Changing a minibinder against superoxide dismutase

The starting design is a 63-residue helical minibinder that rests against superoxide dismutase mainly through two loops. All structures and outcomes here come from a structure prediction model rather than measurement, so real binding may differ.

Target sequence: MKYTLPQLPYSYDALEPYIDATTMEIHHTKHHQAYIDKVNPILTKYPEFENKTLEEILRDLNNLNIDEKDKIIIRNHGGGTINHNLFWQIMGPQKEVDENLKKEVEETFGGVEEFKKIFSETALNHFGSGWAWLVKDENGKLKVYSLPNQDSPYLLGHIPIIGLDVWEHAYYLQYQNRRAEYIQNWWNVLKLL

Starting design: MTVEEAVKEFSLNQGLPFETKEDIKEYIKEKGSAGPFTEEDIELLKELFPDEFEELKEKYIDN

Modelled complex:
Amino acid sequence: MKYTLPQLPYSYDALEPYIDATTMEIHHTKHHQAYIDKVNPILTKYPEFENKTLEEILRDLNNLNIDEKDKIIIRNHGGGTINHNLFWQIMGPQKEVDENLKKEVEETFGGVEEFKKIFSETALNHFGSGWAWLVKDENGKLKVYSLPNQDSPYLLGHIPIIGLDVWEHAYYLQYQNRRAEYIQNWWNVLKLL
Amino acid sequence: MTVEEAVKEFSLNQGLPFETKEDIKEYIKEKGSAGPFTEEDIELLKELFPDEFEELKEKYIDN
């Protein structure tokens, strides 16, 4: 399967003042596009991938009989491709609350504010580049953790629900080294809760 | 294009504040194949590191 850059469901300035339009445009048109451009040649190199999604490929990555360098590209750039596909979709200028998710979050973490605290601490404490994740694990239970670089929860057999990009490219133009401030403002543009 | 202009353009493409070409080299070594580099970025790296580019690409970008 060959991937293309998705159209954003909102304008580049729609998340102002919480995420600046310049970052949104660079992040979408440069970074996300670069992940796609790097992984697509690998996806076309192997006929067995023609009818598979990156999510399916990443879930089985360790079991694939392909070149090890190509596995690294799929992990990093395939992960980057699907991580950003999700990231744009879960953000927006207006709340579109998922009431079933909200209920599960309340039951699992003791409340939406307690969940936000746990998730924010996970994102803040992640050392280096990566993502903070809310996932469903193999038993259908909600979990919170971080992963390095562009590693997808699909590598663990988990399904990502919410992801927050804490690579510096996601926030540095507006927030510099103030990751905590980026995280707090990002809650205003996460539409699901 | 000057070194300063190439550093500035690479910085704009990445959305990061690199000050020197040495900053960019360390970034490449840290991020390796995990960092996203556009075709424009690759051309800027060739200009910044004309003698080292093929080694940097083979060691840190292509894997």
């Amino acid at each position: 399967m060959k991937y293309t850059l998705p159209q954003l469901p909102y304008s580049y300035d729609a998340l102002e003042p919480y995420i600046d339009a310049t970052t949104m445009e660079i992040h979408h048109t440069k970074h996300h596009q670069a992940y796609i451009d790097k992984v697509n040649p690998i996806l076309t190199k192997y006929p067995e991938f023609e009818n598979k999604t990156l999510e399916e490929i990443l879930r089985d990555l360790n079991n694939l009989n392909i070149d090890e360098k190509d596995k690294i590209i799929i992990r990093n750039h395939g992960g980057g491709t699907i991580n950003h596909n999700l990231f744009w979709q879960i953000m927006g200028p207006q709340k579109e609350v998922d009431e079933n998710l909200k209920k599960e979050v309340e039951e699992t973490f003791g409340g939406v504010e307690e969940f936000k605290k746990i998730f924010s601490e996970t994102a803040l404490n992640h050392f280096g580049s990566g993502w903070a994740w809310l996932v469903k694990d193999e038993n259908g239970k909600l979990k919170v953790y971080s992963l390095p670089n562009q590693d997808s929860p699909y590598l663990l057999g988990h399904i990502p629900i919410i992801g927050l990009d804490v690579w510096e490219h996601a926030y540095y133009l507006q927030y510099q080294n103030r990751r905590a401030e980026y995280i707090q403002n990002w809650w205003n543009v996460l539409k699901l809760l | 294009m000057t070194v300063e202009e190439a550093v500035k353009e690479f910085s704009l493409n990445q959305g990061l504040p690199f000050e020197t070409k040495e900053d960019i080299k360390e970034y490449i070594k840290e991020k390796g194949s995990a960092g996203p580099f556009t075709e424009e970025d690759i051309e800027l790296l060739k200009e910044l590191f004309p003698d080292e580019f093929e080694e940097l690409k083979e060691k840190y970008i292509d894997n």

In one binder loop, L16 lies against the target's E168 and Y172, and P17 also meets Y172. In the other, S33 hydrogen bonds to target N76 and H77, A34 sits against N149, P36 against H31 and Y35, and T38 against K30. From the binder's helices, Q14, K31 and I61 hydrogen bond to target H31, S129 and K38 respectively, while E40 and D62 form salt bridges with target K30 and K38.

Each round changes the parent sequence, the best design so far, which at first is the starting design.

What does L16Q/F37D/I61F do? Prediction: binding is greatly reduced. In the parent sequence, L16 rests on target E168 and Y172, F37 grazes target A34, and I61 has a backbone hydrogen bond with target K38. The variant has no reliable placement. Making two hydrophobic loop residues polar may be costly, but the three changes cannot be separated.

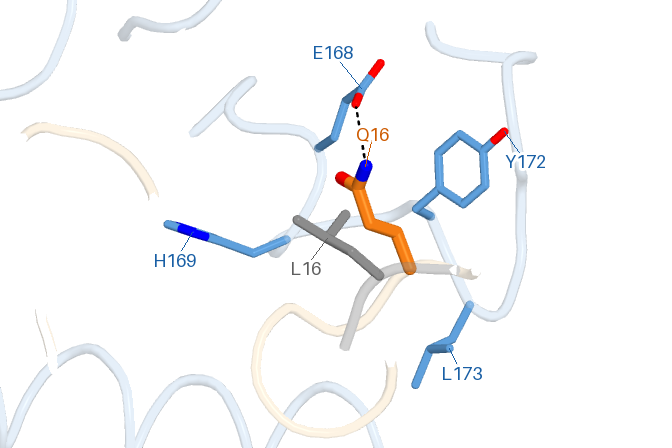
L16Q near target E168, H169 and Y172, with the old side chain gray, the new one orange and target residues blue. The close-ups each come from a single predicted structure, whose polar contacts are dashed; the description keeps to bonds found in a majority of the models.

How does N13Y/G15F/F37Y fare? Prediction: it binds worse. All three original residues touch the target only lightly, with N13 and G15 both near target I26. The new rings may be hard to accommodate, though the pose is too uncertain to show which one matters.

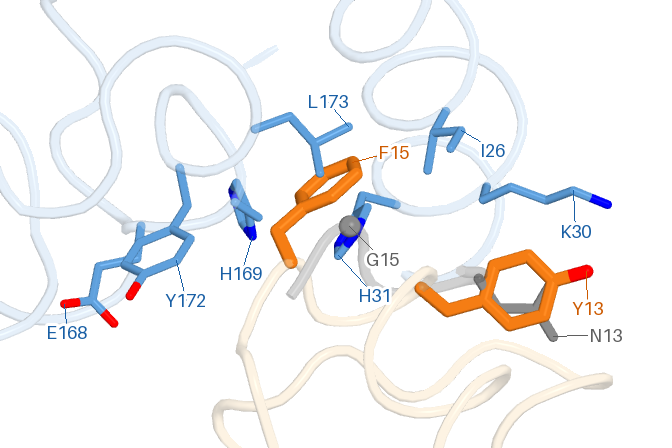
G15F and N13Y near target I26, K30, H31 and Y172.

What about L16M alone? Prediction: the change is deleterious. Methionine is hydrophobic too, but longer and more flexible than leucine, and may settle less readily against target E168 and Y172. No dependable new contacts are available to check this.

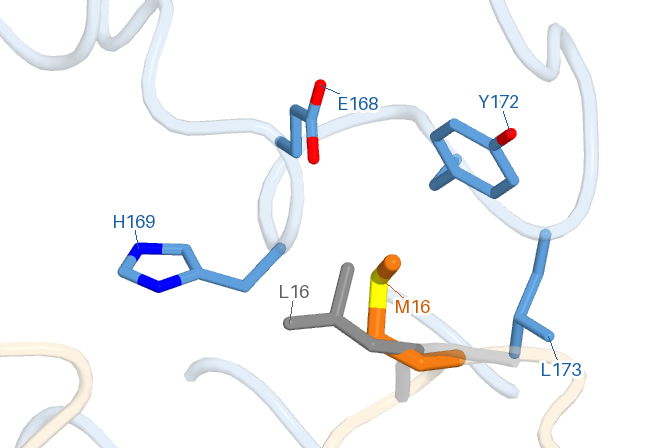
L16M beside target E168, H169, Y172 and L173.

What happens with E40Y/I61R? Prediction: binding is reduced, and the placement is uncertain. Tyrosine cannot reproduce the salt bridge from E40 to target K30, and arginine brings a positive charge near target K38. Either could make the binder a poorer partner for these lysines.

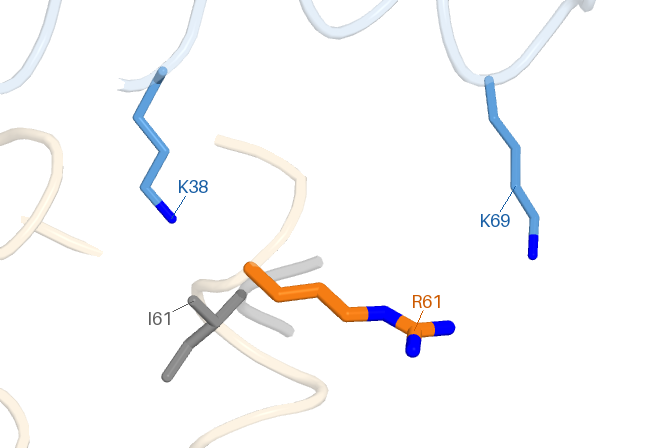
I61R with target K38 and K69.

How does L16E/A34W compare with the parent sequence? Prediction: it binds far worse. A carboxylate replaces the leucine lying against the target's acidic E168, and a large ring replaces the methyl group against target N149. Repulsion and crowding are both plausible, but there is no trustworthy pose to decide between them.

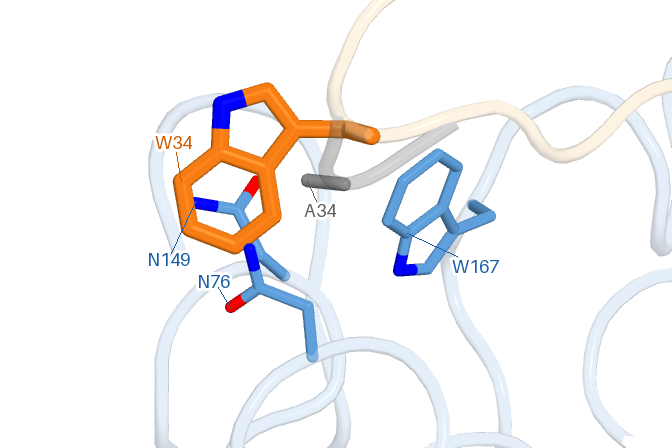
A34W among target N76, N149 and W167.

What is the effect of T38E/I61Q? Prediction: the pair is strongly deleterious. Originally T38 leans on target K30 and I61 hydrogen bonds to target K38, and the variant finds no convincing position. Glutamate and glutamine would seem reasonable neighbours for lysines, so the contacts do not explain this result.

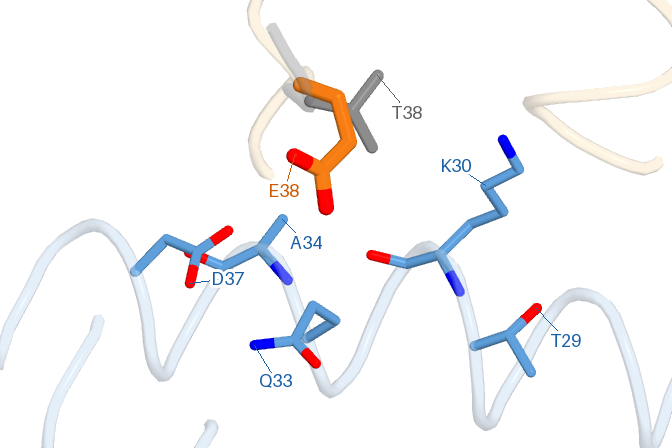
T38E near target K30, Q33 and D37.

What does A34K do by itself? Prediction: binding is sharply reduced. Alanine sits close against target N149, and with lysine there the binder has no settled pose. This spot probably lacks room for a long, charged side chain.

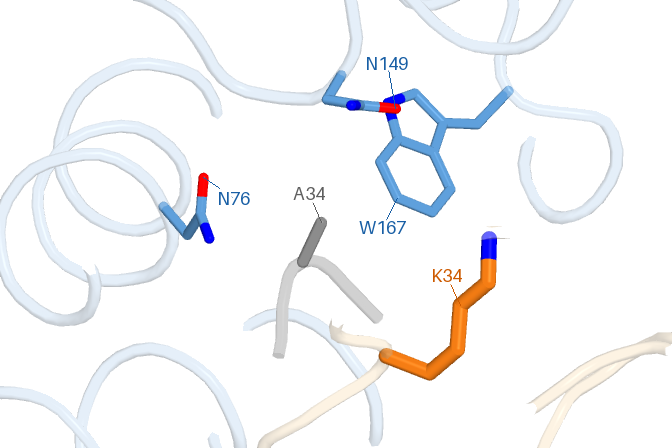
A34K laid onto the earlier design's pose, with target N76, N149 and W167.

And G15Y alone? Prediction: the variant binds much worse. Glycine only brushes target I26, Y172 and L173, and tyrosine's contacts cannot be assigned with confidence. Its rigid ring and polar tip may be a poor match for the space between them.

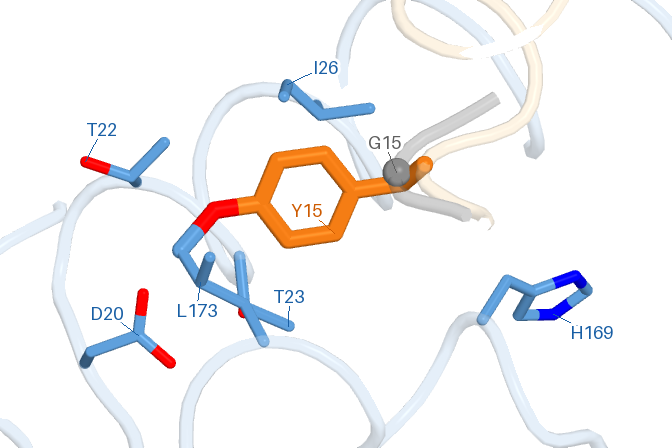
G15Y near target T23, I26, H169 and L173.

Where does N13Q/A34S/T38Y lead? Prediction: to greatly reduced binding. In the parent sequence, N13 lies loosely by target I26, K30 and H31, A34 meets N149, and T38 meets K30. Every replacement is larger, but with the new arrangement unclear, none can be singled out.

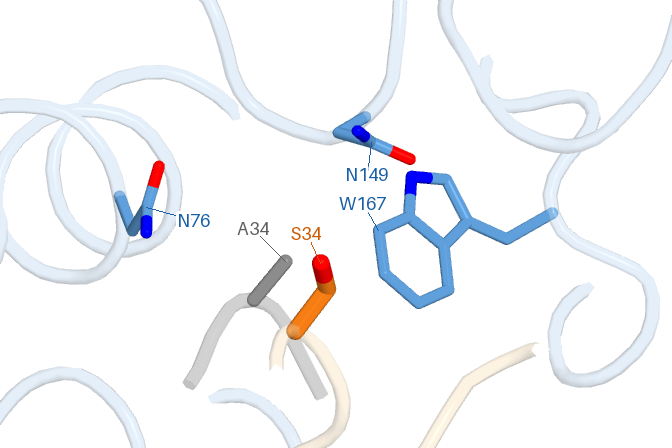
A34S beside target N76, N149 and W167.

What follows from G35K? Prediction: it is highly deleterious. G35 skims target H77 and W167, just ahead of the binder's P36. Lysine may crowd those rings or disturb the bend of the loop, although the variant is not placed firmly enough to tell.

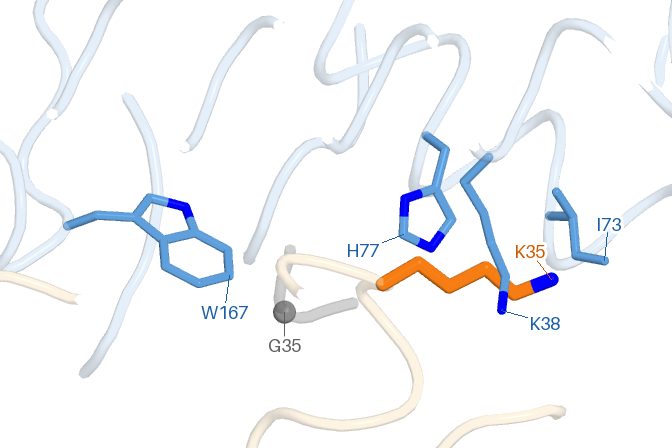
G35K laid onto the earlier design's pose, with target K38, I73, H77 and W167.

How does the binder respond to N13L/G15D? Prediction: it binds far worse, with no clear pose. Leucine removes the amide near target K30 and H31, while aspartate puts a charge near the target's hydrophobic I26 and L173. Either mismatch could contribute.

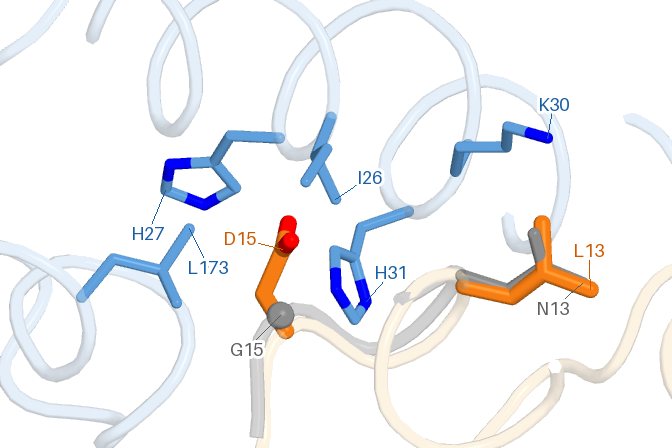
G15D and N13L laid onto the earlier design's pose, with target I26, K30, H31 and L173.

What comes of L16I/I28V/K31H? Prediction: binding is essentially unchanged. Isoleucine at 16 keeps the contact with target E168 and trades Y172 for H169. The binder's new histidine preserves the lysine's hydrogen bond to target S129 and its contact with W167, and position 28 makes no lasting contact either way. Similar interactions seem to give a similar result, and the starting design remains the parent sequence.

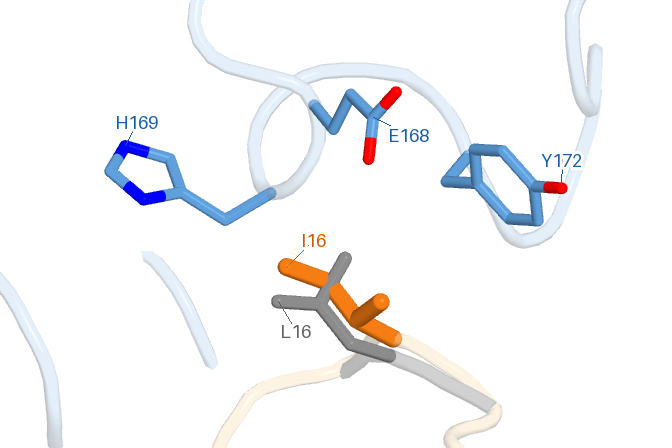
L16I with target E168, H169 and Y172.

What does L12W/I28V do? Prediction: binding is improved. L12 hardly reaches target I26, whereas tryptophan lies against both T22 and I26. Elsewhere, binder Q14 gains contact with target H31, and binder P36 with target W167. Position 28 still has no steady contact, so the broad ring covering the target helix is the likelier cause, though it is not tested alone. Both changes enter the parent sequence.

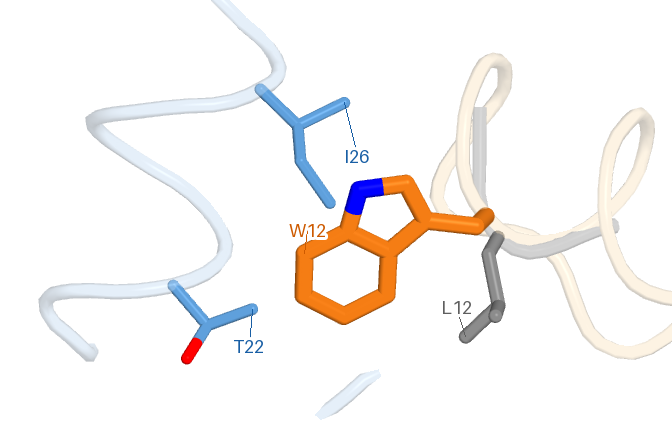
L12W beside target T22 and I26.

What happens with G15L? Prediction: the change is strongly beneficial. Where glycine only grazes target I26 and L173, leucine nestles among T23, I26, H31 and H169. A branched aliphatic side chain appears to fill a hollow that tyrosine does not suit, although tyrosine was tried before W12 was present.

Nearby contacts shift as well. The backbone hydrogen bond with target H31 passes from binder Q14 to N13, binder L16 moves from target Y172 to H169, and binder K31 gains a hydrogen bond to target N149. G15L is carried forward.

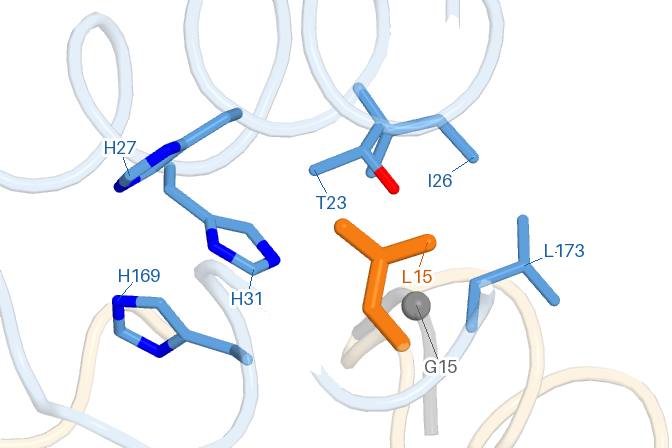
G15L among target T23, I26, H31 and H169.

How does W12A/P36W/T38W fare? Prediction: it binds much worse, and its position becomes uncertain. Alanine gives up the ring that covers target T22 and I26. Tryptophans replace the compact proline against target H31 and Y35 and the threonine against target K30. Lost contact, crowding and an altered loop shape are all possible causes, and the changes are dropped.

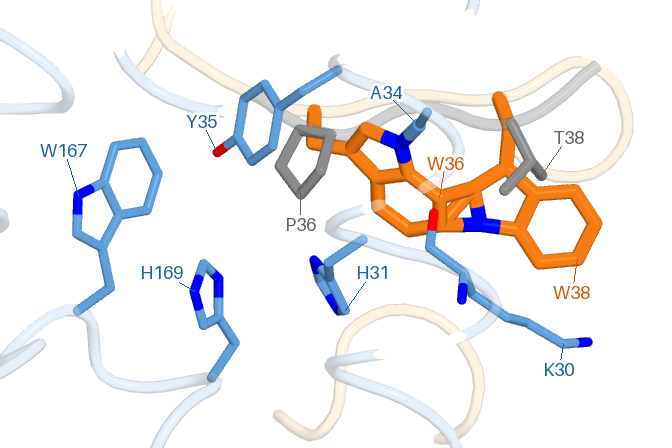
P36W and T38W near target K30, H31, Y35 and W167.

What about E9L? Prediction: it is about neutral. Neither glutamate nor leucine at this position in the first helix makes sustained contact with the target, which probably explains why the switch from charged to hydrophobic matters so little. The parent sequence keeps E9.

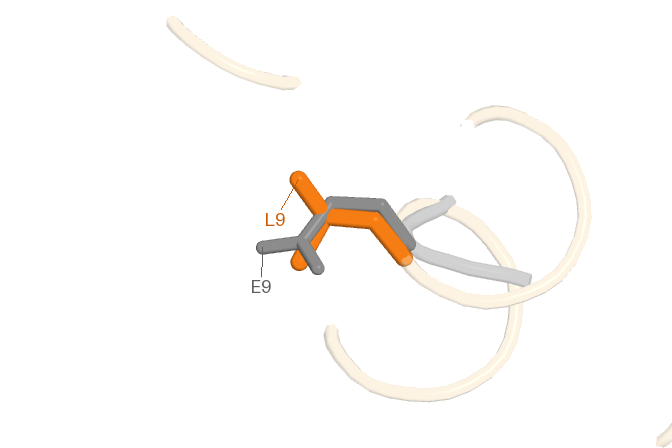
E9L, with no target residue close enough to be drawn.

What is the effect of S33L/A34S/G35A? Prediction: the variant binds better. Leucine at 33 loses the serine's backbone hydrogen bonds with target N76 and H77, and only brushes them and I72. Serine at 34 keeps what alanine has in the current parent sequence: a backbone hydrogen bond with target Y35 and contact with N76, N149 and W167. Alanine at 35, like glycine, lightly touches target Y35, H77 and W167.

Binder P36 gains contact with target H169, so the loop may be seated a little differently, but the contacts do not clearly explain the gain or credit any one change. All three are carried forward, including A34S, which also appeared in a strongly deleterious combination.

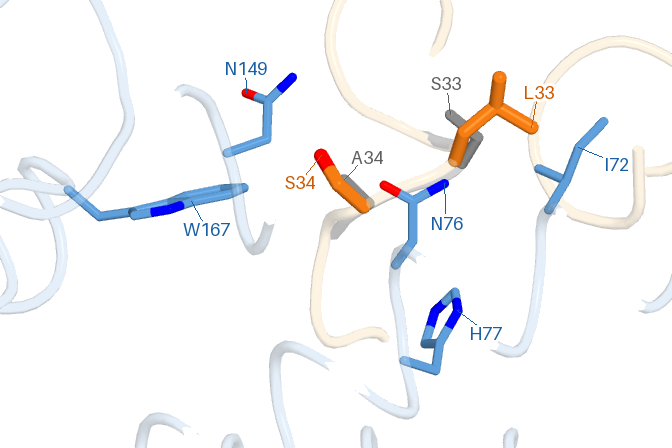
A34S and S33L with target I72, N76, H77, N149 and W167.

What does N13Y do on its own? Prediction: binding is greatly reduced. N13 now hydrogen bonds to target K30 and has a backbone hydrogen bond with target H31. With tyrosine the binder cannot be placed reliably, suggesting that a bulky ring cannot stand in for the small amide. N13 stays.

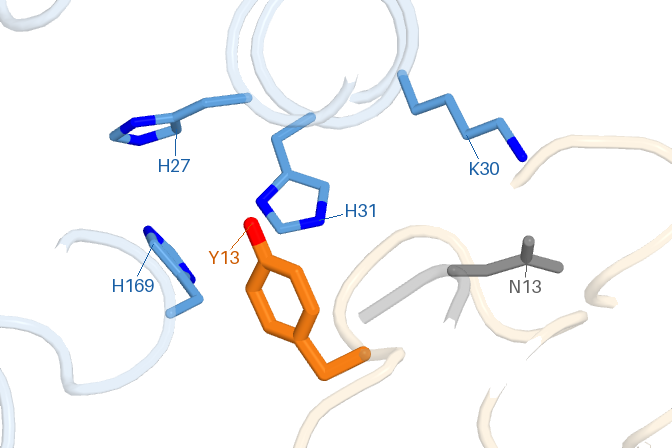
N13Y laid onto the earlier design's pose, with target H27, K30, H31 and H169.

The best design overall carries L12W/G15L/I28V/S33L/A34S/G35A. It is predicted to bind far better than the starting design, and its interface is modelled with confidence.

Final design: MTVEEAVKEFSWNQLLPFETKEDIKEYVKEKGLSAPFTEEDIELLKELFPDEFEELKEKYIDN

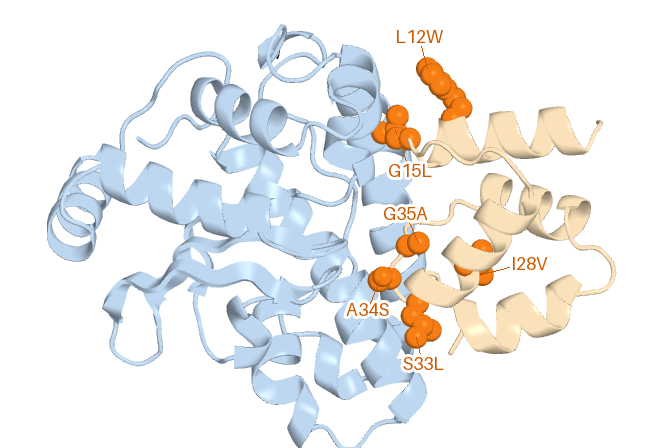
The whole final complex, with the target pale blue, the binder pale orange and side chains that differ from the start as orange spheres.

Against this target, the predictions favor hydrophobic side chains of suitable shape around target I26: a broad tryptophan at binder position 12 and, most clearly, leucine at 15, which also reaches target T23, H31 and H169. Between them they favor asparagine at 13 for hydrogen bonding with target K30 and H31. Binder position 16 suits a branched hydrophobic residue against target E168 and H169, with P17 resting on target Y172.

In the other loop, the predictions favor small residues at binder positions 34 and 35, near target N149 and W167. P36 and T38 are retained against target H31, Y35 and K30. Binder K31 supplies a hydrogen bond to target N149, while I61 and the acidic D62 engage target K38.

The changes to avoid, as modelled, are tyrosine at binder position 13 or 15, methionine at 16, and lysine at 34 or 35. Polar residues at 16, large rings at 34, 36 or 38, and replacements for I61 also look unfavorable, though that evidence comes only from combined changes.